Mutations in a minibinder designed against the methyltransferase RsmD

The target was RsmD from Verrucomicrobiota, an enzyme that methylates a guanine in 16S ribosomal RNA.

Target sequence: MRIISGTAGGLSLEVPKTVTRPTQDRVRQAVFSMLGELVPGTHVLDLFAGTGAFGLECLSRGAASAMMVDENKGACDVIRRNLAKTRLTGGIVRHSDVFRLLPLLHRDGKQFDIIFADPPYTHCDADTDFVAKLLTEEPLPALLHAESHLLVESHHFNRETKSWPGWEVLTDRNYGSTRIVWLRKLPHGIESS

Starting sequence of the 94-residue binder: GLSPRERLRKLIEKYRRLLEEGASVKELAEAFDEFYEISDDLPEEDQRKLFSGENGKKLSKQAEAMLDEDNEDAIEEVREAIREMIKILEELLQ

Predicted starting complex, target first:
């Protein structure tokens, strides 16, 4: 596992021993190719951060800040060591349950330009749409500016859900058992109901 | 064991064989993933040459072409990505 590009490009990252299937370098390379010039100057929220690879890559590519959240203390400690090794600035590590943290971020008036979520959602068949749950049952939309971005990686999605009201689908692709959904928040999406 | 540079030479040979044999998108993508594993063992300066600048841009496009391993409609784009990677690796090894 490494930082792919930017100021810390090519540096190796420590991976927590509890991580058995880190996101492949090719998948991260492709995601950041699609993000392109969106990253510099942004404020990033990396939910379920794991290794911190997405948040750290954003910082290397010029993000102003990246908050990397994981409920596993060992993963948080690894992310902190990787921040120190890379000398990246603007990294914030939060040892917290994501669903407890999101309401607190909302209460504090925090907003982000990019939110990434790679939840440890082990299963739910075609009946569960985790993206829809994030957008309707959590305060996550309020944490994004208009025209800001949400990326979700998950092992199982209902393949029939292809749209989410108020959001433009920029990418929705499957890679084996993994689906990547990239959404942009539409202006006035709430008014157009 | 083989040095990282010798492993890259072997990988180039593998890429040429896969292209000649008409390998699938999935087979080419799996071989492309070997590049990342070998590159982890390269000196940091060599890793920066591969992952930043012009080569980094090419790598990003190559990885994007292979993102859907089951999409055989992308075979010609994937084959060109592999040919381009061969050129990048040959330049590094000179």
């Amino acid at each position: 596992m490494r930082i792919i590009s930017g100021t810390a490009g090519g540096l190796s990252l420590e991976v927590p021993k509890t991580v058995t299937r880190p996101t492949q370098d090719r998948v991260r390379q492709a995601v950041f190719s699609m993000l392109g010039e969106l990253v510099p100057g942004t404020h990033v929220l990396d939910l379920f951060a794991g290794t911190g690879a997405f948040g750290l890559e954003c910082l290397s590519r010029g993000a102003a800040s990246a908050m990397m959240v994981d409920e596993n203390k060992g993963a948080c400690d690894v992310i902190r060591r990787n921040l120190a090794k890379t000398r990246l600035t603007g990294g914030i590590v939060r040892h917290s349950d994501v669903f407890r943290l999101l309401p607190l971020l909302h209460r504090d008036g925090k907003q982000f330009d990019i939110i990434f979520a790679d939840p440890p959602y082990t299963h739910c068949d075609a009946d569960t749409d985790f993206v829809a749950k994030l957008l309707t049952e959590e305060p996550l939309p309020a944490l994004l500016h208009a025209e800001s971005h949400l990326l979700v990686e998950s092992h199982h999605f209902n393949r029939e859900t292809k749209s989410w009201p108020g959001w433009e689908v920029l990418t929705d692709r499957n890679y084996g058992s993994t689906r990547i959904v990239w959404l942009r928040k539409l202006p006035h999406g709430i008014e157009s109901s | 064991g083989l040095s990282p540079r010798e492993r890259l030479r072997k990988l180039i040979e593998k890429y040429r064989r896969l292209l000649e044999e008409g390998a699938s998108v999935k087979e080419l993508a799996e071989a492309f993933d070997e590049f990342y594993e070998i590159s982890d063992d390269l000196p940091e300066e060599d890793q920066r040459k591969l992952f930043s600048g012009e080569n980094g841009k090419k790598l990003s496009k190559q990885a994007e072409a292979m993102l859907d391993e089951d999409n055989e409609d992308a075979i010609e784009e994937v084959r060109e990505a592999i040919r381009e990677m061969i050129k990048i690796l040959e330049e590094l090894l000179q």

The site comprised the target's N-terminal loop (Met1 to Leu11), a helical stretch from Asp25 to Met34, and nearby residues including Glu37, Arg61, Arg173 to Tyr175 and Ile180. All structures and binding effects described here were inferred by computation, and none was observed experimentally. Each mutant was built on the running best, initially the starting design, and compared with it. Mutations always refer to the binder.

The first mutant was Asp40Glu, in helix 2, where the aspartate formed a salt bridge with target Arg2 and lay near the like charge of target Asp25. It was predicted to bind better and became the running best. The glutamate gave up the salt bridge but packed against target Met1 and Arg2 and hydrogen-bonded to the Met1 backbone. Since it remained close to Asp25, the benefit probably came from its longer reach rather than from relief of repulsion.

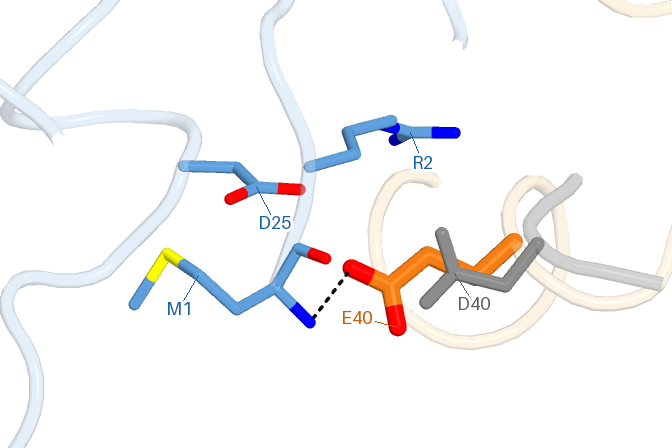
Asp40Glu beside target Met1, Arg2 and Asp25, with the old side chain in gray, the new one in orange and target residues in blue. Only one of the repeated predictions is pictured each time, with dashes for its possible hydrogen bonds; the text counts only contacts that most of the models share.

Phe51Leu replaced a ring in helix 3 that rested on target Arg2 and Ile4. Predicted binding was about the same, and Phe51 stayed. Leucine touched only Arg2, while binder Glu44 and Arg48 picked up contacts with the same target loop, perhaps making up the difference.

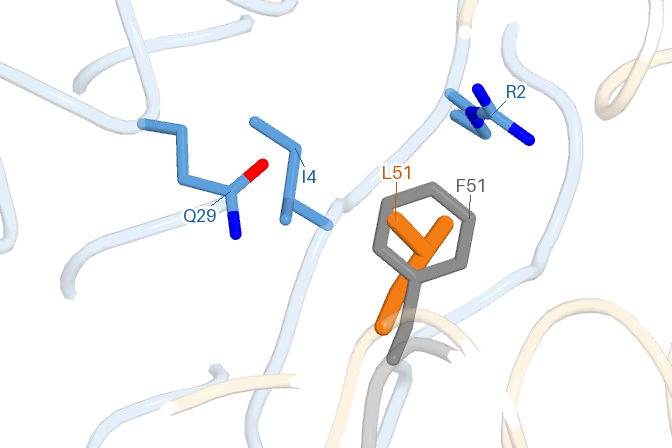
Phe51Leu with target Arg2, Ile4 and Gln29.

Ser39Asp changed a helix 2 serine that hydrogen-bonded to target Arg2. The mutant underperformed in silico and was discarded. The aspartate did form a salt bridge with Arg2, but hydrogen bonds from binder Tyr36 to Arg2 and from binder Ser60 to target Gln29 disappeared. A bigger side chain here may have disturbed its neighbors more than the charge pair could repay.

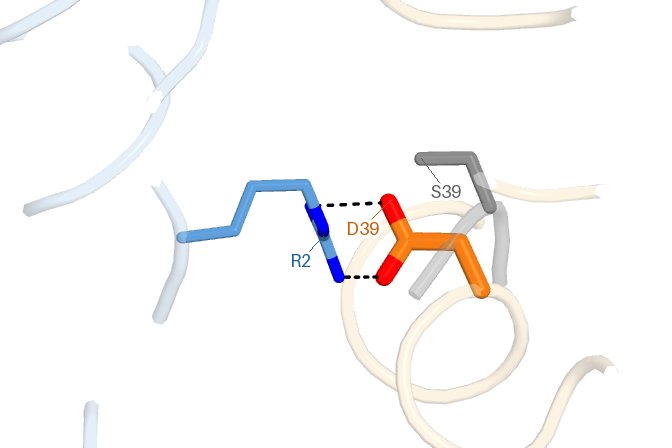
Ser39Asp with target Arg2.

In Gly56Ala+Glu69Ile, the helix 4 glycine had only grazed target Gln29, while the loop glutamate had paired with target Arg26 and packed on Tyr175. Predicted binding was weaker, and neither mutation was kept. Alanine added no real contact, and isoleucine made only a glancing one with Arg26. Losing an acid beside that arginine could have contributed, but the two effects could not be separated.

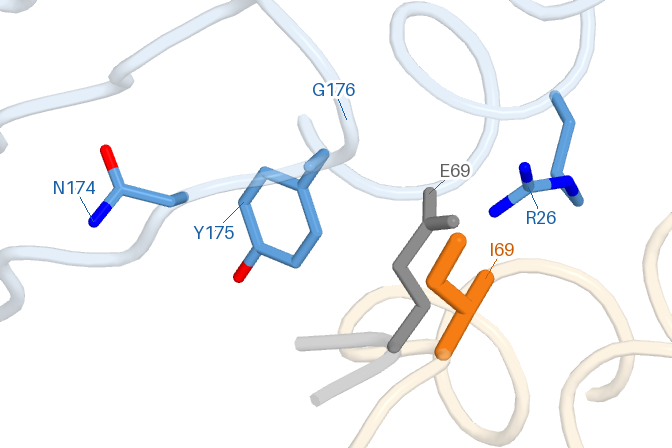
Glu69Ile with target Arg26, Asn174, Tyr175 and Gly176.

Gln47Tyr exchanged a helix 3 glutamine that hydrogen-bonded to target Arg2. This was predicted to strengthen binding and was carried forward. The tyrosine lay against target Arg2, Ile4 and Gly10, and the backbone of binder Leu42 gained a hydrogen bond to Arg2 as Tyr36 and Ser39 lost theirs. A broad ring covering the loop apparently offered more than the small polar contact had.

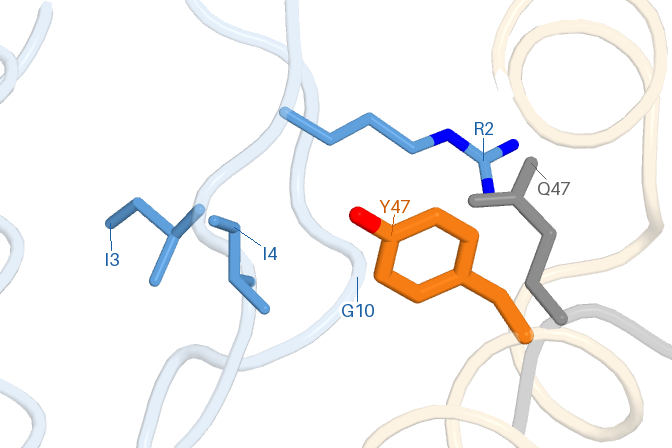
Gln47Tyr with target Arg2, Ile3, Ile4 and Gly10.

Ser60Asp altered a helix 4 residue that hydrogen-bonded to target Gln29 and touched Ser33. It made little difference to predicted binding, so the running best stood. Aspartate preserved both contacts and added a backbone hydrogen bond with Ser33, seemingly doing much the same job as serine.

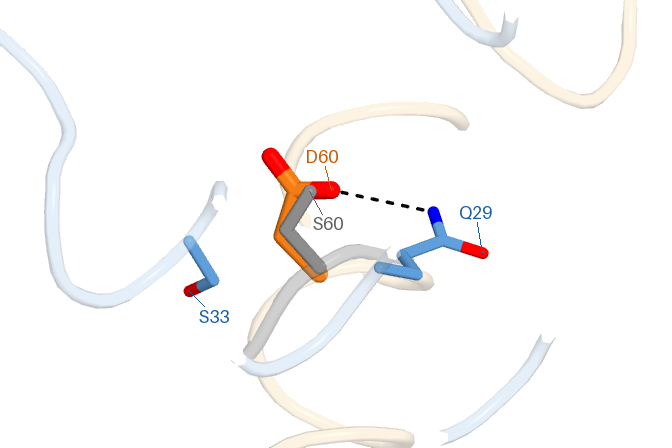
Ser60Asp with target Gln29 and Ser33.

Glu69Asp shortened the loop residue that formed a salt bridge with target Arg26. The mutant performed comparably in silico and was not adopted. The aspartate merely brushed target Arg26 and Asn174 to Gly176. The salt bridge itself thus looked dispensable, at least while a negative charge remained nearby.

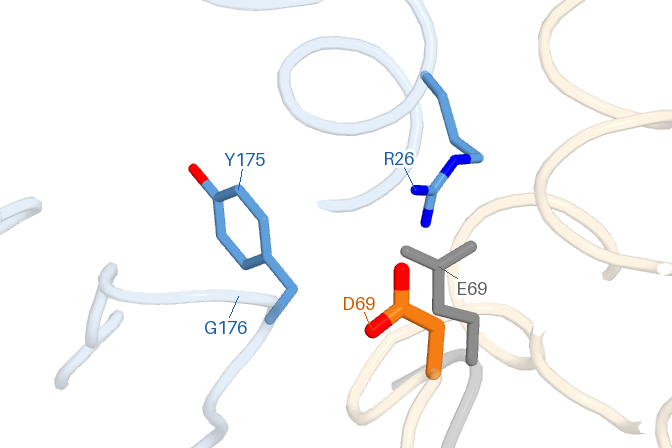
Glu69Asp with target Arg26, Tyr175 and Gly176.

Ser39Tyr returned to the helix 2 serine, which by then had little contact with target Arg2. The mutation was expected to hurt, and serine was retained. The new ring packed on target Asp25, but binder Tyr47 lost its packing on target Ile4, despite gaining hydrogen bonds to the loop backbone. Binder Phe51 and Ala63 also lost contacts. As with aspartate, extra bulk at position 39 seemed to unsettle the surrounding interface.

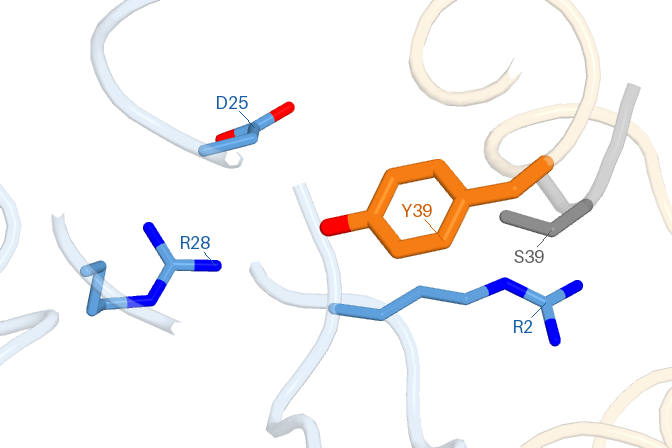
Ser39Tyr with target Arg2, Asp25 and Arg28.

Gly56Asn placed a side chain where the helix 4 glycine scarcely reached target Gln29. Predicted binding was essentially unchanged, and glycine stayed. Asparagine hydrogen-bonded to target Ser5 and Gln29, while binder Phe51 lost contact with Gln29. The new bonds may have done little more than replace bonds to water.

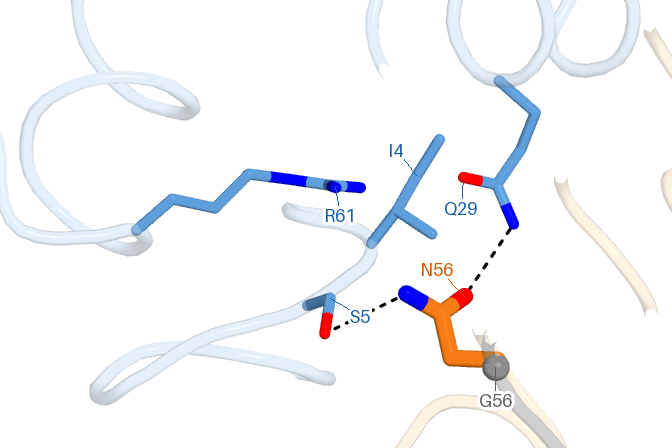
Gly56Asn with target Ile4, Ser5, Gln29 and Arg61.

Leu42Arg affected a loop residue whose backbone hydrogen-bonded to target Arg2. It was expected neither to help nor to hurt and was set aside. Arginine made the same bond, as might be expected of a contact that did not involve the side chain.

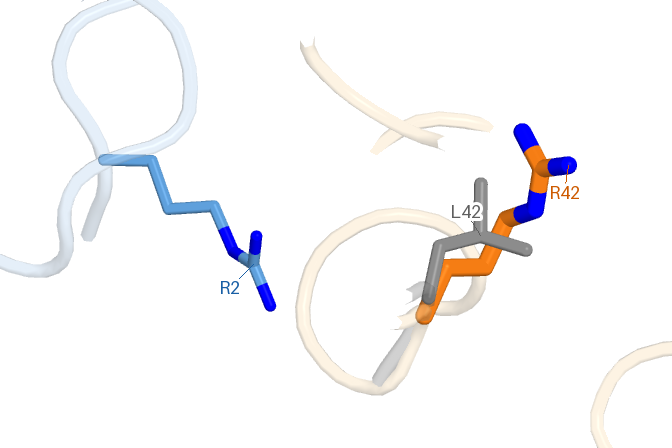
Leu42Arg with target Arg2.

Phe32Met replaced a helix 2 ring that was then only in marginal contact with target Arg26. The mutant was predicted to bind about equally well, leaving the running best in place. Methionine packed on Arg26, but phenylalanine had also done so in several other mutants, suggesting that either nonpolar side chain could serve.

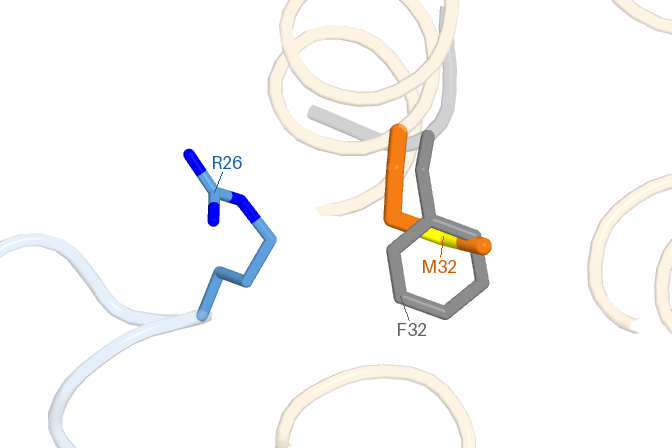
Phe32Met with target Arg26.

Leu67Glu put a charge in helix 4, where leucine packed against target Val27, Ala30, Arg173 and Tyr175. Predicted binding was far weaker, and the mutation was dropped. Glutamate formed a salt bridge with Arg173 and still touched Tyr175, but left Val27 and Ala30. Binder Ala63 and Glu69 also lost their contacts with target Arg26. The likely cause was a carboxylate occupying a largely hydrophobic patch, at a cost the salt bridge could not cover.

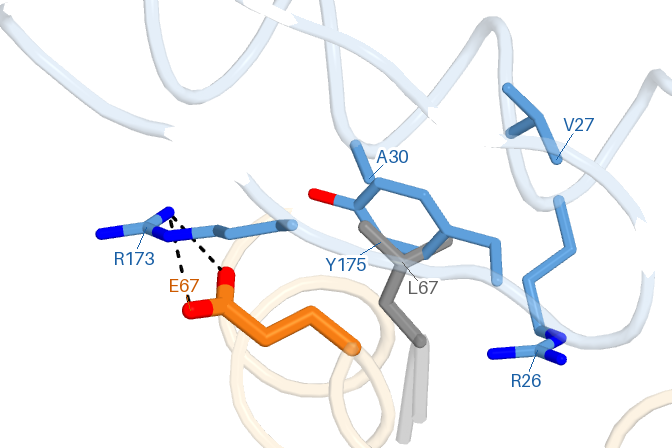
Leu67Glu with target Arg26, Val27, Ala30, Arg173 and Tyr175.

Tyr36Asn removed a helix 2 ring that packed on target Asp25, Arg26 and Gln29 and hydrogen-bonded to Gln29. The mutant outperformed the running best in silico and replaced it. Asparagine kept the Asp25 contact and the Gln29 hydrogen bond, and binder Phe32 settled against target Arg26. A compact amide may have suited this polar surface better, although several other contacts were lost and the gain had no clear structural explanation.

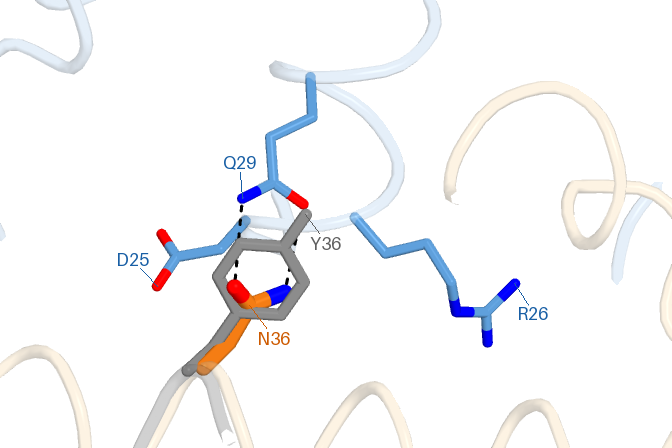
Tyr36Asn with target Asp25, Arg26 and Gln29.

Tyr47Leu substituted the helix 3 tyrosine lying across target Arg2, Ile4 and Gly10. It was predicted to bind much worse, so Tyr47 remained. Leucine reached only Gly10, and binder Glu40 and Leu42 lost their backbone hydrogen bonds with Arg2. Taken with the glutamine comparison, this suggested that the position needed the size and shape of the ring, and that hydrophobicity alone was insufficient.

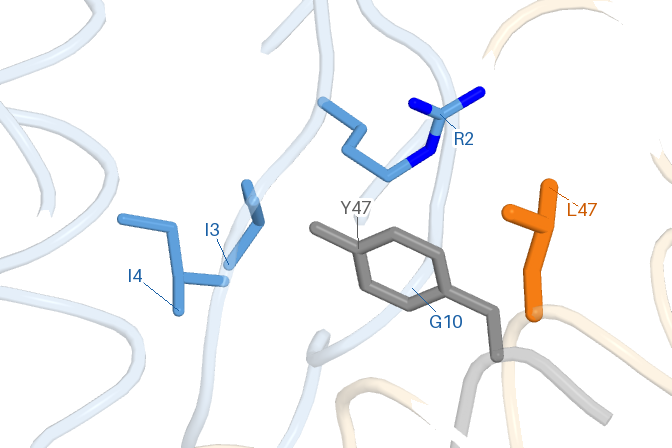
Tyr47Leu with target Arg2, Ile3, Ile4 and Gly10.

Leu59Ile+Ser60Asp changed adjacent helix 4 residues, of which the leucine had no consistent target contact and the serine touched target Ser33. Predicted binding was stronger, and both mutations were carried forward. Ile59 only skimmed target Gln29, whereas Asp60 packed on Gln29 and Ser33 and formed a salt bridge with target Arg61. Binder Phe51 also gained a backbone hydrogen bond with target Ser5. The salt bridge was a plausible contributor, but Ser60Asp alone had been neutral in an earlier background, where that bridge did not form, so neither mutation could be credited individually.

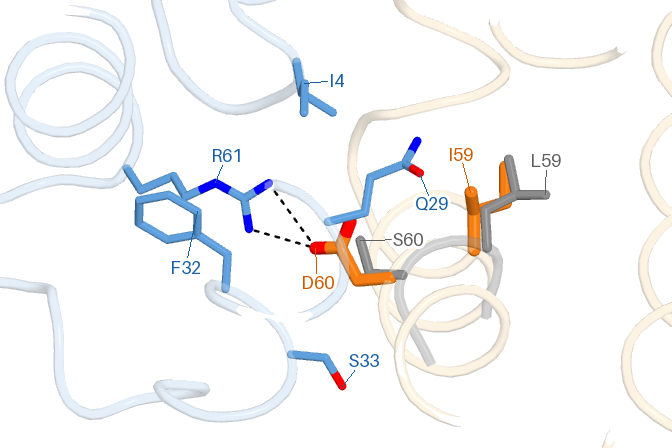
Leu59Ile+Ser60Asp with target Ile4, Gln29, Phe32, Ser33 and Arg61.

Leu67Met revisited the helix 4 leucine, which packed on target Val27, Ala30 and Tyr175 and made a backbone hydrogen bond with Arg26. Predicted binding held level, and leucine was kept. Methionine preserved that bond and the Ala30 contact, trading Val27 and Tyr175 for target Met34 and Ile180. Unlike glutamate, it could presumably satisfy the hydrophobic patch in a different arrangement.

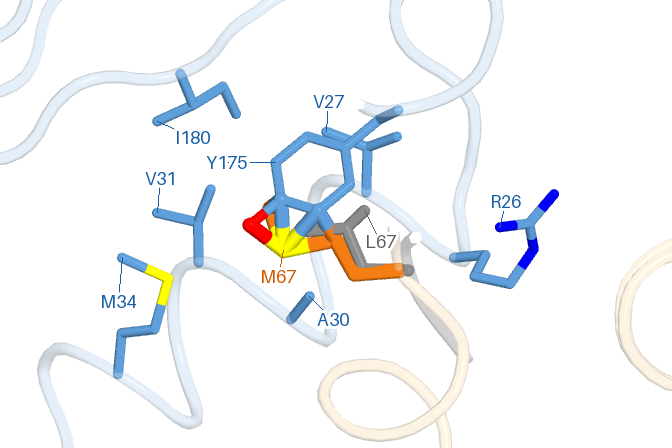
Leu67Met with target Arg26, Val27, Ala30, Val31, Met34, Tyr175 and Ile180.

The best design overall was Tyr36Asn+Asp40Glu+Gln47Tyr+Leu59Ile+Ser60Asp. It was predicted to bind far better than the starting design, with a confidently modelled interface.

Final sequence: GLSPRERLRKLIEKYRRLLEEGASVKELAEAFDEFNEISEDLPEEDYRKLFSGENGKKIDKQAEAMLDEDNEDAIEEVREAIREMIKILEELLQ

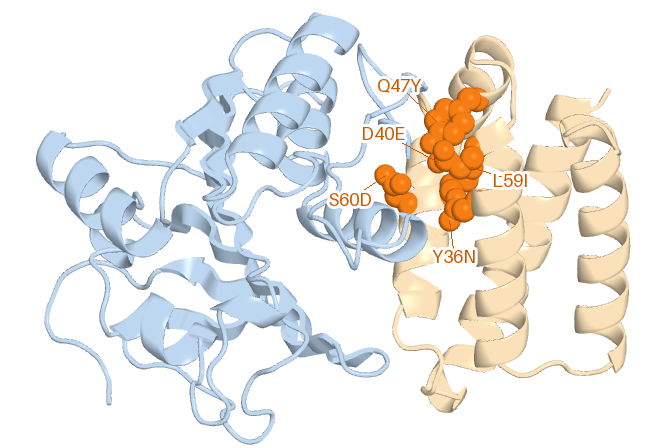
The final complex, with the target in pale blue, the binder in pale orange and side chains that differ from the start as orange spheres.

The predictions favored a binder anchored at two places: a tyrosine at position 47 covering target Arg2, Ile4 and Gly10, and a hydrophobic side chain at position 67, leucine or methionine, on the patch around target Ala30. They also favored a glutamate at 40 reaching target Met1, a compact asparagine at 36 beside target Asp25 and Gln29, and Ile59 together with an Asp60 facing target Arg61. Binder Asp33 and Glu69 paired with target Arg26 in the final model, although aspartate also served at 69. Positions 32, 42 and 51 tolerated the single substitutions tried, as did 56 with asparagine. The changes to avoid, by these predictions, were a smaller aliphatic residue at 47, an acid at 67, enlargement of Ser39, and the pairing of Ala56 with Ile69. A new salt bridge did not improve predicted binding where it came at the expense of existing packing or hydrogen bonds.